# Swaps in a minibinder against a Flavobacterium DUF2528 family protein

The target was a DUF2528 family protein from Flavobacterium.

Target sequence: MAIKKYTVEVTRVDEYQIEIDDAIYTDDVIEQWSESFYETEEDTRQEDFVKHLAKAMTSGGIKEGLEGFGYVKQKHDNMEAGNLLTQYTSQSKKVTEEEYSPGLFVNIINHDNDYDTEIFTNEK

Starting binder: SLIEALLRAEGSGEQMKLLRRAKPEVLALTPEEIVEEVGVPEEERPAKVRMLRYYKALAKVMQ

Predicted complex (target, then binder):
Amino acid sequence: MAIKKYTVEVTRVDEYQIEIDDAIYTDDVIEQWSESFYETEEDTRQEDFVKHLAKAMTSGGIKEGLEGFGYVKQKHDNMEAGNLLTQYTSQSKKVTEEEYSPGLFVNIINHDNDYDTEIFTNEK
Amino acid sequence: SLIEALLRAEGSGEQMKLLRRAKPEVLALTPEEIVEEVGVPEEERPAKVRMLRYYKALAKVMQ
């Protein structure tokens, strides 16, 4: 028999710095968000919320309107001129100021650019 | 209508645009009043009310 079987794990590491206006995203606002979208815990509402945002950017894409978050505006600090990854959608439509979620900003350190692989033996 | 579009446009830039443009009299309606006025089926109302509570809470802090 010439068929060989491999189990391969792929790890992708994305990294974001997220800024959030806590006058807008109070515990009450995030609790209401959790009723419809994803679970957050009482003691860590904002932390859980930003973790969900980062996860959504990785799984859904940084050029997309993300469920529960909308479009997230990229900060310009220390960015190369004219290379704002979230300014245009995946369909090349410019995101207007009114379409960005208020008080949410991201600095994209790594997105879809840092991969590693590992092979595992299927012994059982 | 604007209310119907908001109910369908979960988490998109269209939602944020609609929320920012909503008139005060529309924002004064409770989530329960909204689902009744739009005619949301009874089985869908709990989920829609929860979603609208979030958007109204967000709209309140944006003012």
């Amino acid at each position: 028999m010439a068929i060989k079987k491999y189990t391969v794990e792929v790890t992708r590491v994305d990294e974001y710095q997220i800024e959030i206006d806590d006058a807008i995203y109070t515990d009450d606002v995030i609790e209401q968000w959790s009723e419809s979208f994803y679970e957050t815990e009482e003691d860590t509402r904002q932390e859980d919320f930003v973790k969900h945002l980062a996860k959504a950017m990785t799984s859904g894409g940084i050029k997309e309107g993300l469920e529960g978050f909308g479009y997230v505006k990229q900060k310009h600090d220390n960015m190369e001129a004219g290379n704002l990854l979230t300014q245009y959608t995946s369909q090349s439509k410019k995101v207007t100021e009114e379409e960005y979620s208020p008080g949410l900003f991201v600095n994209i350190i790594n997105h879809d650019n840092d991969y590693d692989t590992e092979i595992f033996t299927n012994e059982k | 209508s604007l209310i119907e579009a908001l109910l369908r446009a979960e988490g998109s830039g269209e939602q944020m645009k609609l929320l920012r443009r909503a008139k005060p009299e529309v924002l004064a309606l409770t989530p329960e009043e909204i689902v009744e006025e739009v005619g949301v089926p009874e089985e869908e109302r709990p989920a829609k009310v929860r979603m609208l509570r979030y958007y109204k809470a967000l709209a309140k802090v944006m003012q």

All structures and binding outcomes here were computed by a prediction model, not measured.

## R50->A

The predicted effect of R50->A on binding was about neutral, so the starting design remained the reference, the best so far. Binder R50, in helix 4, had rested against target E35 and hydrogen-bonded to its backbone. Alanine kept only the packing, and binder V61 lost touch with target V29. The hydrogen bond appeared dispensable.

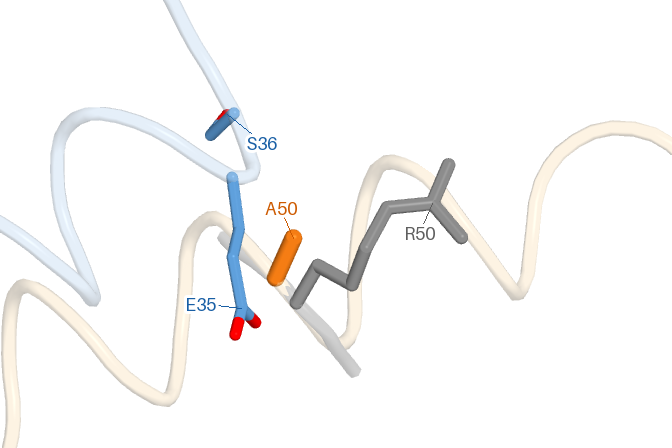
R50->A beside target E35 and S36, with the old side chain gray, the new one orange and target residues blue. Only one of the repeated predictions is pictured each time, with dashes for its possible hydrogen bonds; the description keeps to bonds found in a majority of the models.

## R50->N

The R50->N mutant was predicted to bind less tightly than the reference. It had no reliable placement, leaving the contact with target E35 uncertain. Since alanine was tolerated, asparagine's poor fit in helices seemed a likelier cause than the missing charge.

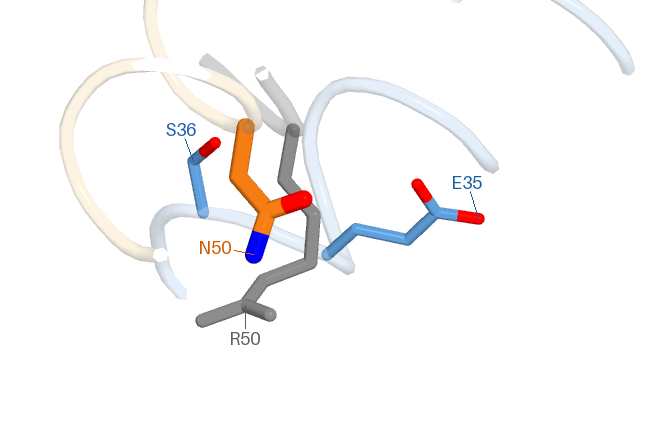
R50->N with target E35 and S36.

## M62->L

Introduced into helix 4, M62->L left predicted affinity about the same and was not kept. Leucine retained methionine's contact with target P102 and also reached I24. Binder K17 and R20 gained packing on target E98 and P102, respectively, while binder V61 lost target V29. Extra contacts brought no clear benefit.

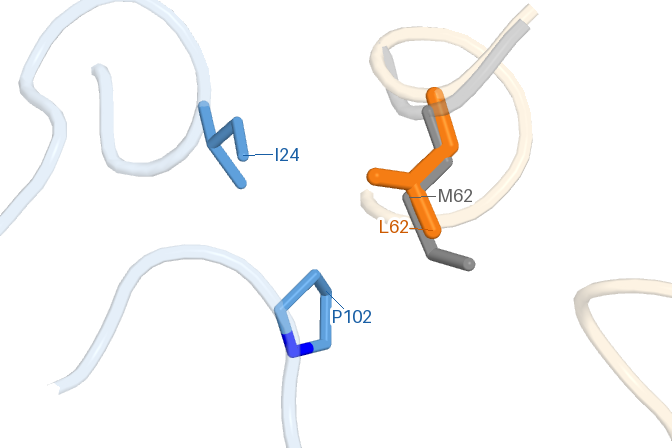
M62->L with target I24 and P102.

## L58->W

For L58->W, the prediction was reduced binding. Binder L58, in helix 4, had only grazed target I24 and V29, and the mutant could not be docked with confidence. A light contact may not have meant room for a bulky indole.

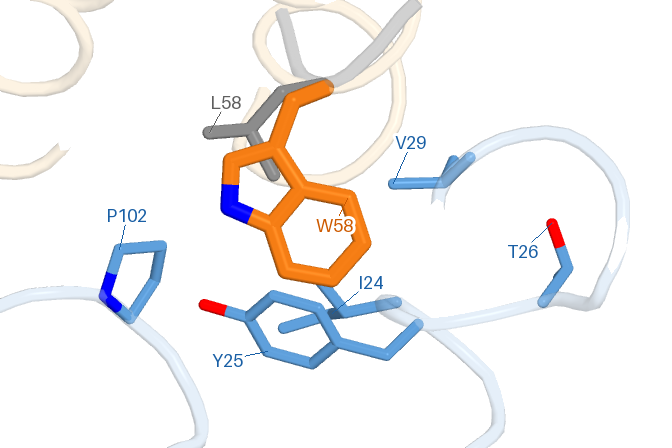
L58->W laid onto the reference pose, with target I24, Y25, T26, V29 and P102.

## K17->A + R53->Q + M62->V

With K17->A + R53->Q + M62->V, the binder was expected to engage the target less readily. K17 in helix 2 had touched target E99, while in helix 4, R53 had brushed target Q32 and M62 had met target P102. No dependable complex emerged. Removing positive charge near an acidic surface may have hurt, but no swap was isolated.

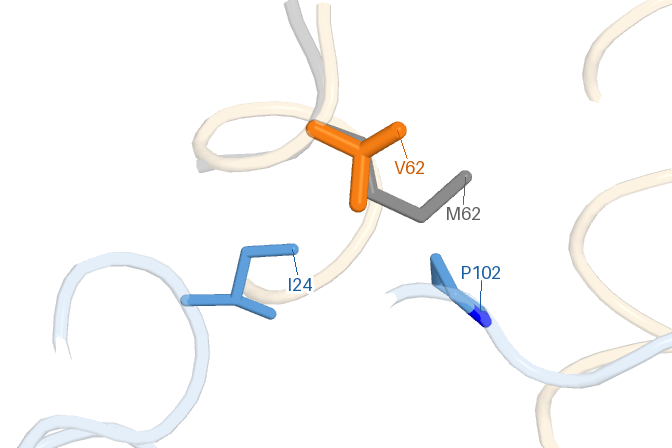
The M62->V swap with target I24 and P102.

## A47->Q

The A47->Q mutant and the reference were predicted to bind about equally, so the reference stood. Either side chain at this helix 4 position scarcely reached target S36, suggesting a peripheral site. Binder V61 again lost target V29 without evident cost.

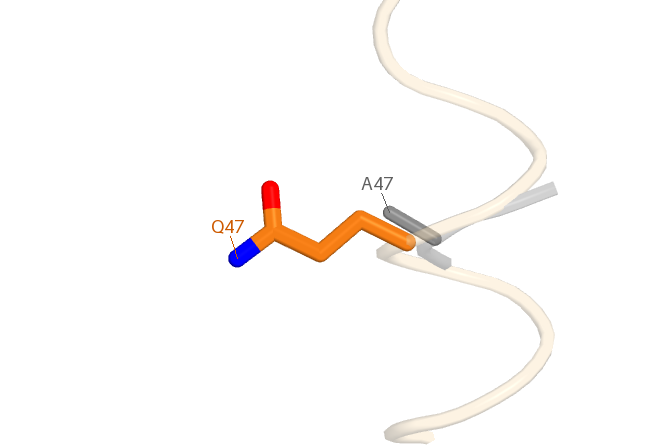
A47->Q, with no target residue close enough to draw.

## Y54->Q

The computed effect of Y54->Q was unfavorable. From helix 4, the tyrosine had nestled against target V29, Q32, W33 and F37, whereas the mutant found no convincing pose. Polar glutamine probably made a poor partner for this largely hydrophobic patch.

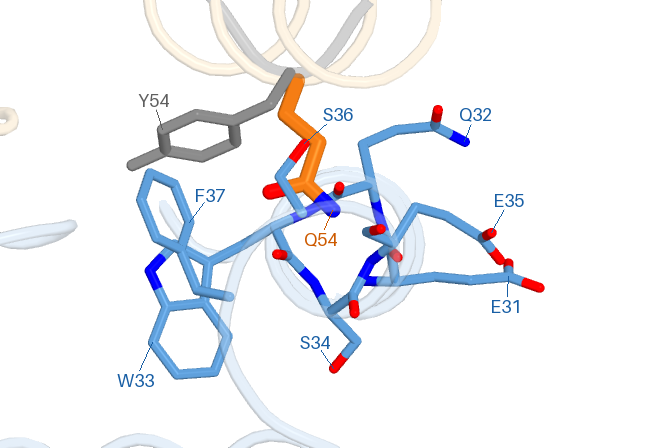
Y54->Q laid onto the reference pose, with target residues E31 through F37.

## M16->L

On its own, M16->L gave looser predicted binding than the reference. Binder M16, in helix 2, had lain against target E99 and S101, and the mutant's placement was uncertain. Branched leucine may have been unable to follow methionine's slender, flexible shape.

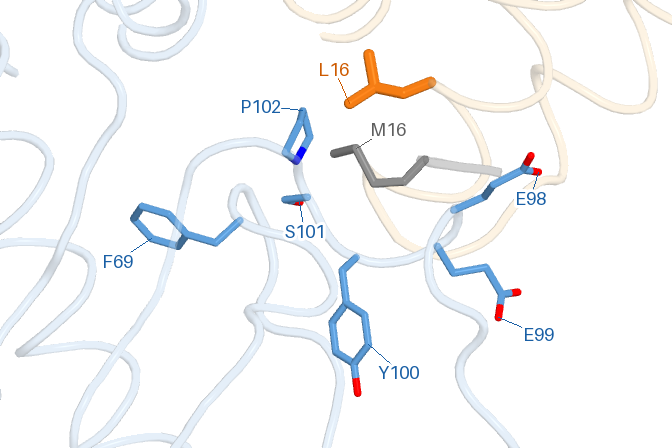
M16->L with target F69 and E98 through P102.

## V61->N

Introducing V61->N greatly improved predicted affinity, and this mutant became the reference. Valine, in helix 4, had touched target I24 and V29. Asparagine stayed against I24 and hydrogen-bonded to its backbone, while binder K17 gained packing on target E98, and binder L58 on target Y25. The amide probably satisfied a backbone group in the target's loop, which valine could not do.

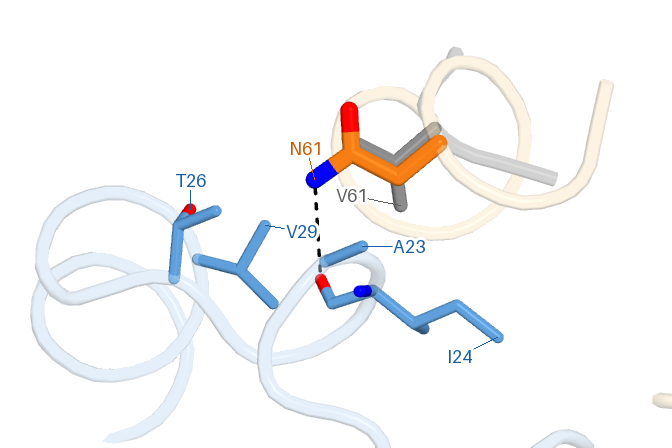
V61->N with target A23, I24, T26 and V29.

## L58->N

The prediction for L58->N was sharply reduced binding. Leucine had been leaning on target Y25 in the new reference, and the mutant had no trustworthy pose. Together with the tryptophan result, this suggested a need for a medium-sized hydrophobic side chain.

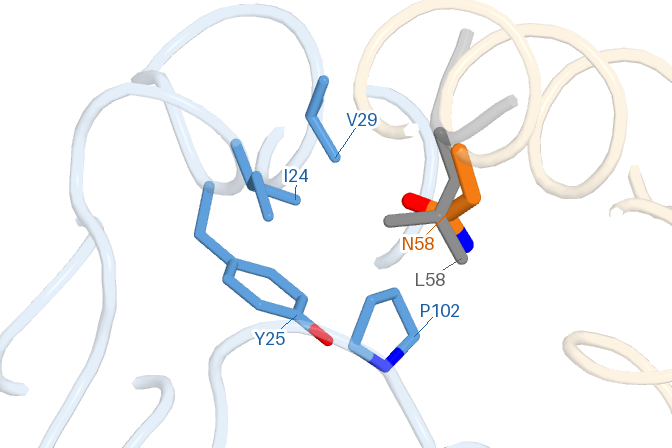
L58->N laid onto the reference pose, with target I24, Y25, V29 and P102.

## K17->F

Carrying K17->F, the modelled binder bound less readily. Lysine had packed against target E98, with a hydrogen bond between their backbones. Phenylalanine touched E98 and E99 but lacked that bond, and binder M16 lost target E99 and S101. An aromatic ring probably suited this acidic stretch less well than a flexible cation.

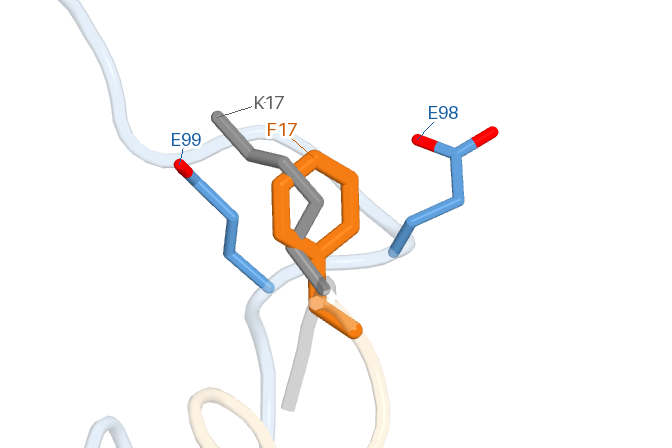
K17->F with target E98 and E99.

## A5->E

Against the reference, the A5->E mutant was predicted to bind far tighter, and it took over that role. Neither residue at this helix 1 position made steady contact with the target. Elsewhere, binder M16 traded target E99 for P102, and binder M51 gained packing on target S36. The effect may have been indirect, as these contacts did not readily explain its size.

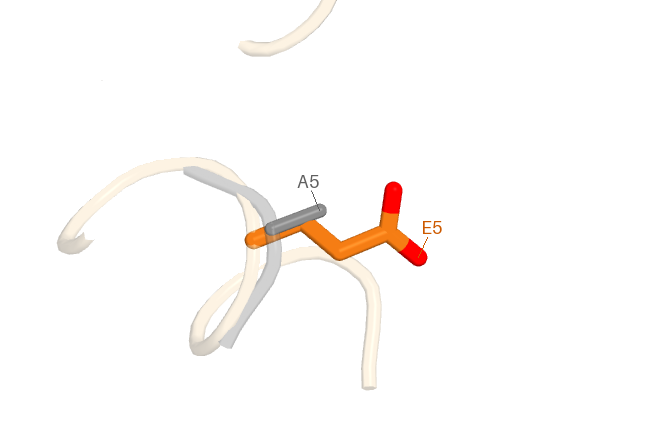
A5->E, with no target residue close enough to draw.

## L19->F + K23->M + Y54->L

The predicted effect of L19->F + K23->M + Y54->L was favorable, and all three swaps entered the reference. Binder positions 19 and 23, in helix 2, had no lasting target contact before or after. L54 kept target V29, Q32 and W33 but exchanged F37 for G68 and F69.

Binder S12 gained packing on target G65 and a hydrogen bond to the backbone of L66. Binder M16 left target Y100 and S101 for F69, and binder M51 lost its packing on target S36. Leucine may have let the binder settle toward the target's G65 to F69 loop, though the credit belonged to the whole set.

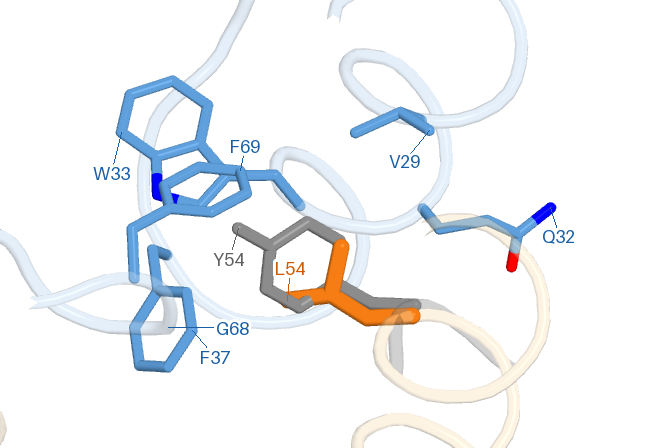
The Y54->L swap with target V29, Q32, W33, F37, G68 and F69.

## M16->Y + L54->Y + N61->S

The M16->Y + L54->Y + N61->S mutant was expected to bind far less tightly than the reference. Y16 lay along target E99 through P102 and Y54 regained target F37, but neither reached F69. S61 kept the contacts with target I24 while losing asparagine's hydrogen bonds to A23 and T26. Among other shifts, binder S12 came off target G65. Weaker anchoring at either target loop could have contributed.

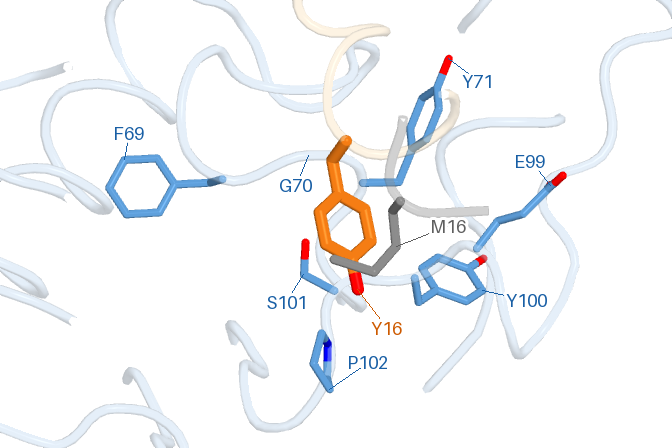
The M16->Y swap with target F69, G70, Y71 and E99 through P102.

## S12->R + R21->Y + L54->N

Introduced together, S12->R + R21->Y + L54->N severely compromised predicted affinity. In helix 2, small S12 had fitted against target G65 and L66, and R21 had formed a salt bridge with target E98. Binder L54 had covered the hydrophobic patch. With no reliable pose, crowding, lost charge pairing and lost packing were all plausible causes.

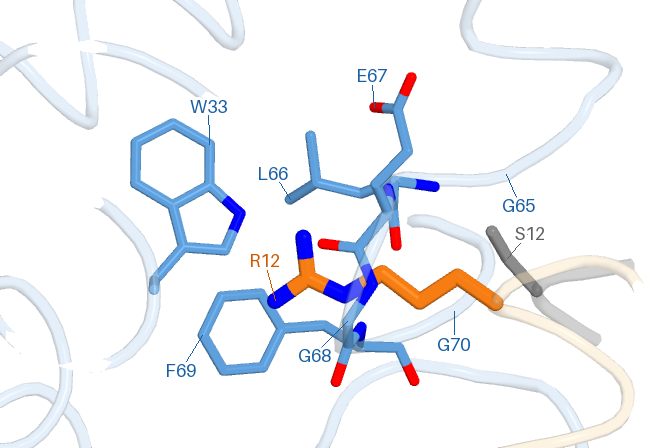
The S12->R swap laid onto the reference pose, with target W33 and G65 through G70.

## N61->L

For N61->L, the computed result was much weaker binding. Asparagine had hydrogen-bonded to target T26 and the backbones of A23 and I24, and the mutant could not be placed confidently. Leucine's side chain, like valine's, offered no such bonds, which supported a polar role for this position.

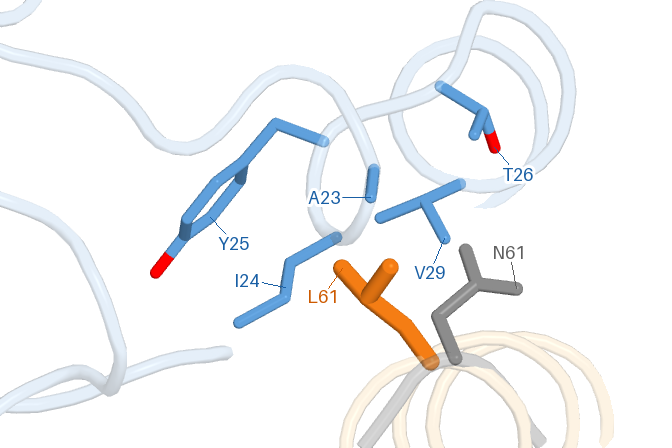
N61->L laid onto the reference pose, with target A23 through T26 and V29.

## R20->Y + R21->H + N61->G

With R20->Y + R21->H + N61->G, the binder was predicted to engage far less readily. Binder R20, in helix 2, had hydrogen-bonded to the backbones of target E98 and Y100, next to the R21 salt bridge. The mutant gave no credible complex. Removing both arginines and the N61 amide probably weakened separate anchors, in unknown shares.

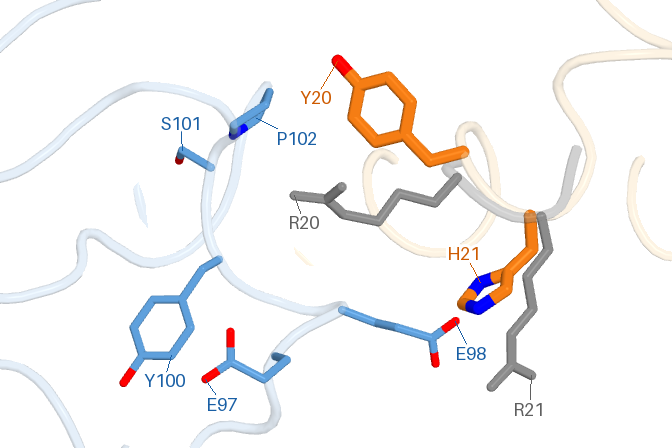
R20->Y + R21->H laid onto the reference pose, with target E97, E98, Y100, S101 and P102.

## A5->E + L19->F + K23->M + Y54->L + V61->N

The best design carried these five swaps. It had a confidently modelled interface and was predicted to bind far better than the start.

Final binder: SLIEELLRAEGSGEQMKLFRRAMPEVLALTPEEIVEEVGVPEEERPAKVRMLRLYKALAKNMQ

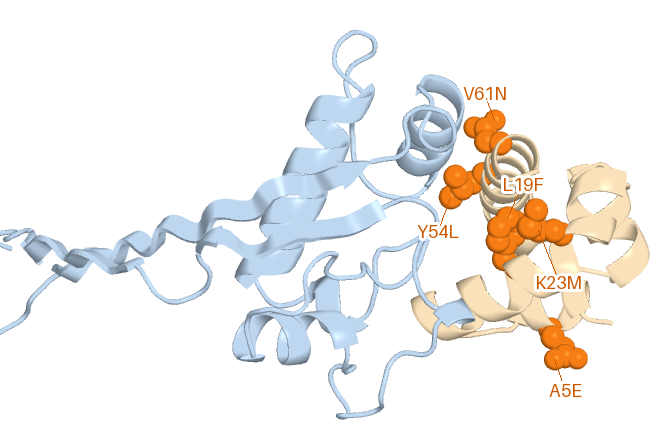
The final complex, with the target pale blue, the binder pale orange and side chains that differ from the start as orange spheres.

## What the predictions favored

On binder helix 4, the predictions favored asparagine at 61, hydrogen-bonding to the target's A23 to T26 loop. They also favored hydrophobic side chains at 54 and 58, both leucine in the best design, which together covered target V29, W33 and F69. Positions 47, 50 and 62 tolerated glutamine, alanine and leucine, respectively, without clear gain.

On helix 2, the favored design had small S12 against target G65 and L66, flexible M16 against target F69 and P102, and positive K17, R20 and R21 around target E98. Support for S12, R20 and R21 came only from contacts and combined swaps. Away from the interface, binder E5 helped for unclear reasons, while F19 and M23 were never separated from L54.

The predictions argued against aliphatic residues at binder position 61, polar amides at 54 or 58, tryptophan at 58, asparagine at 50, leucine at 16 and phenylalanine at 17.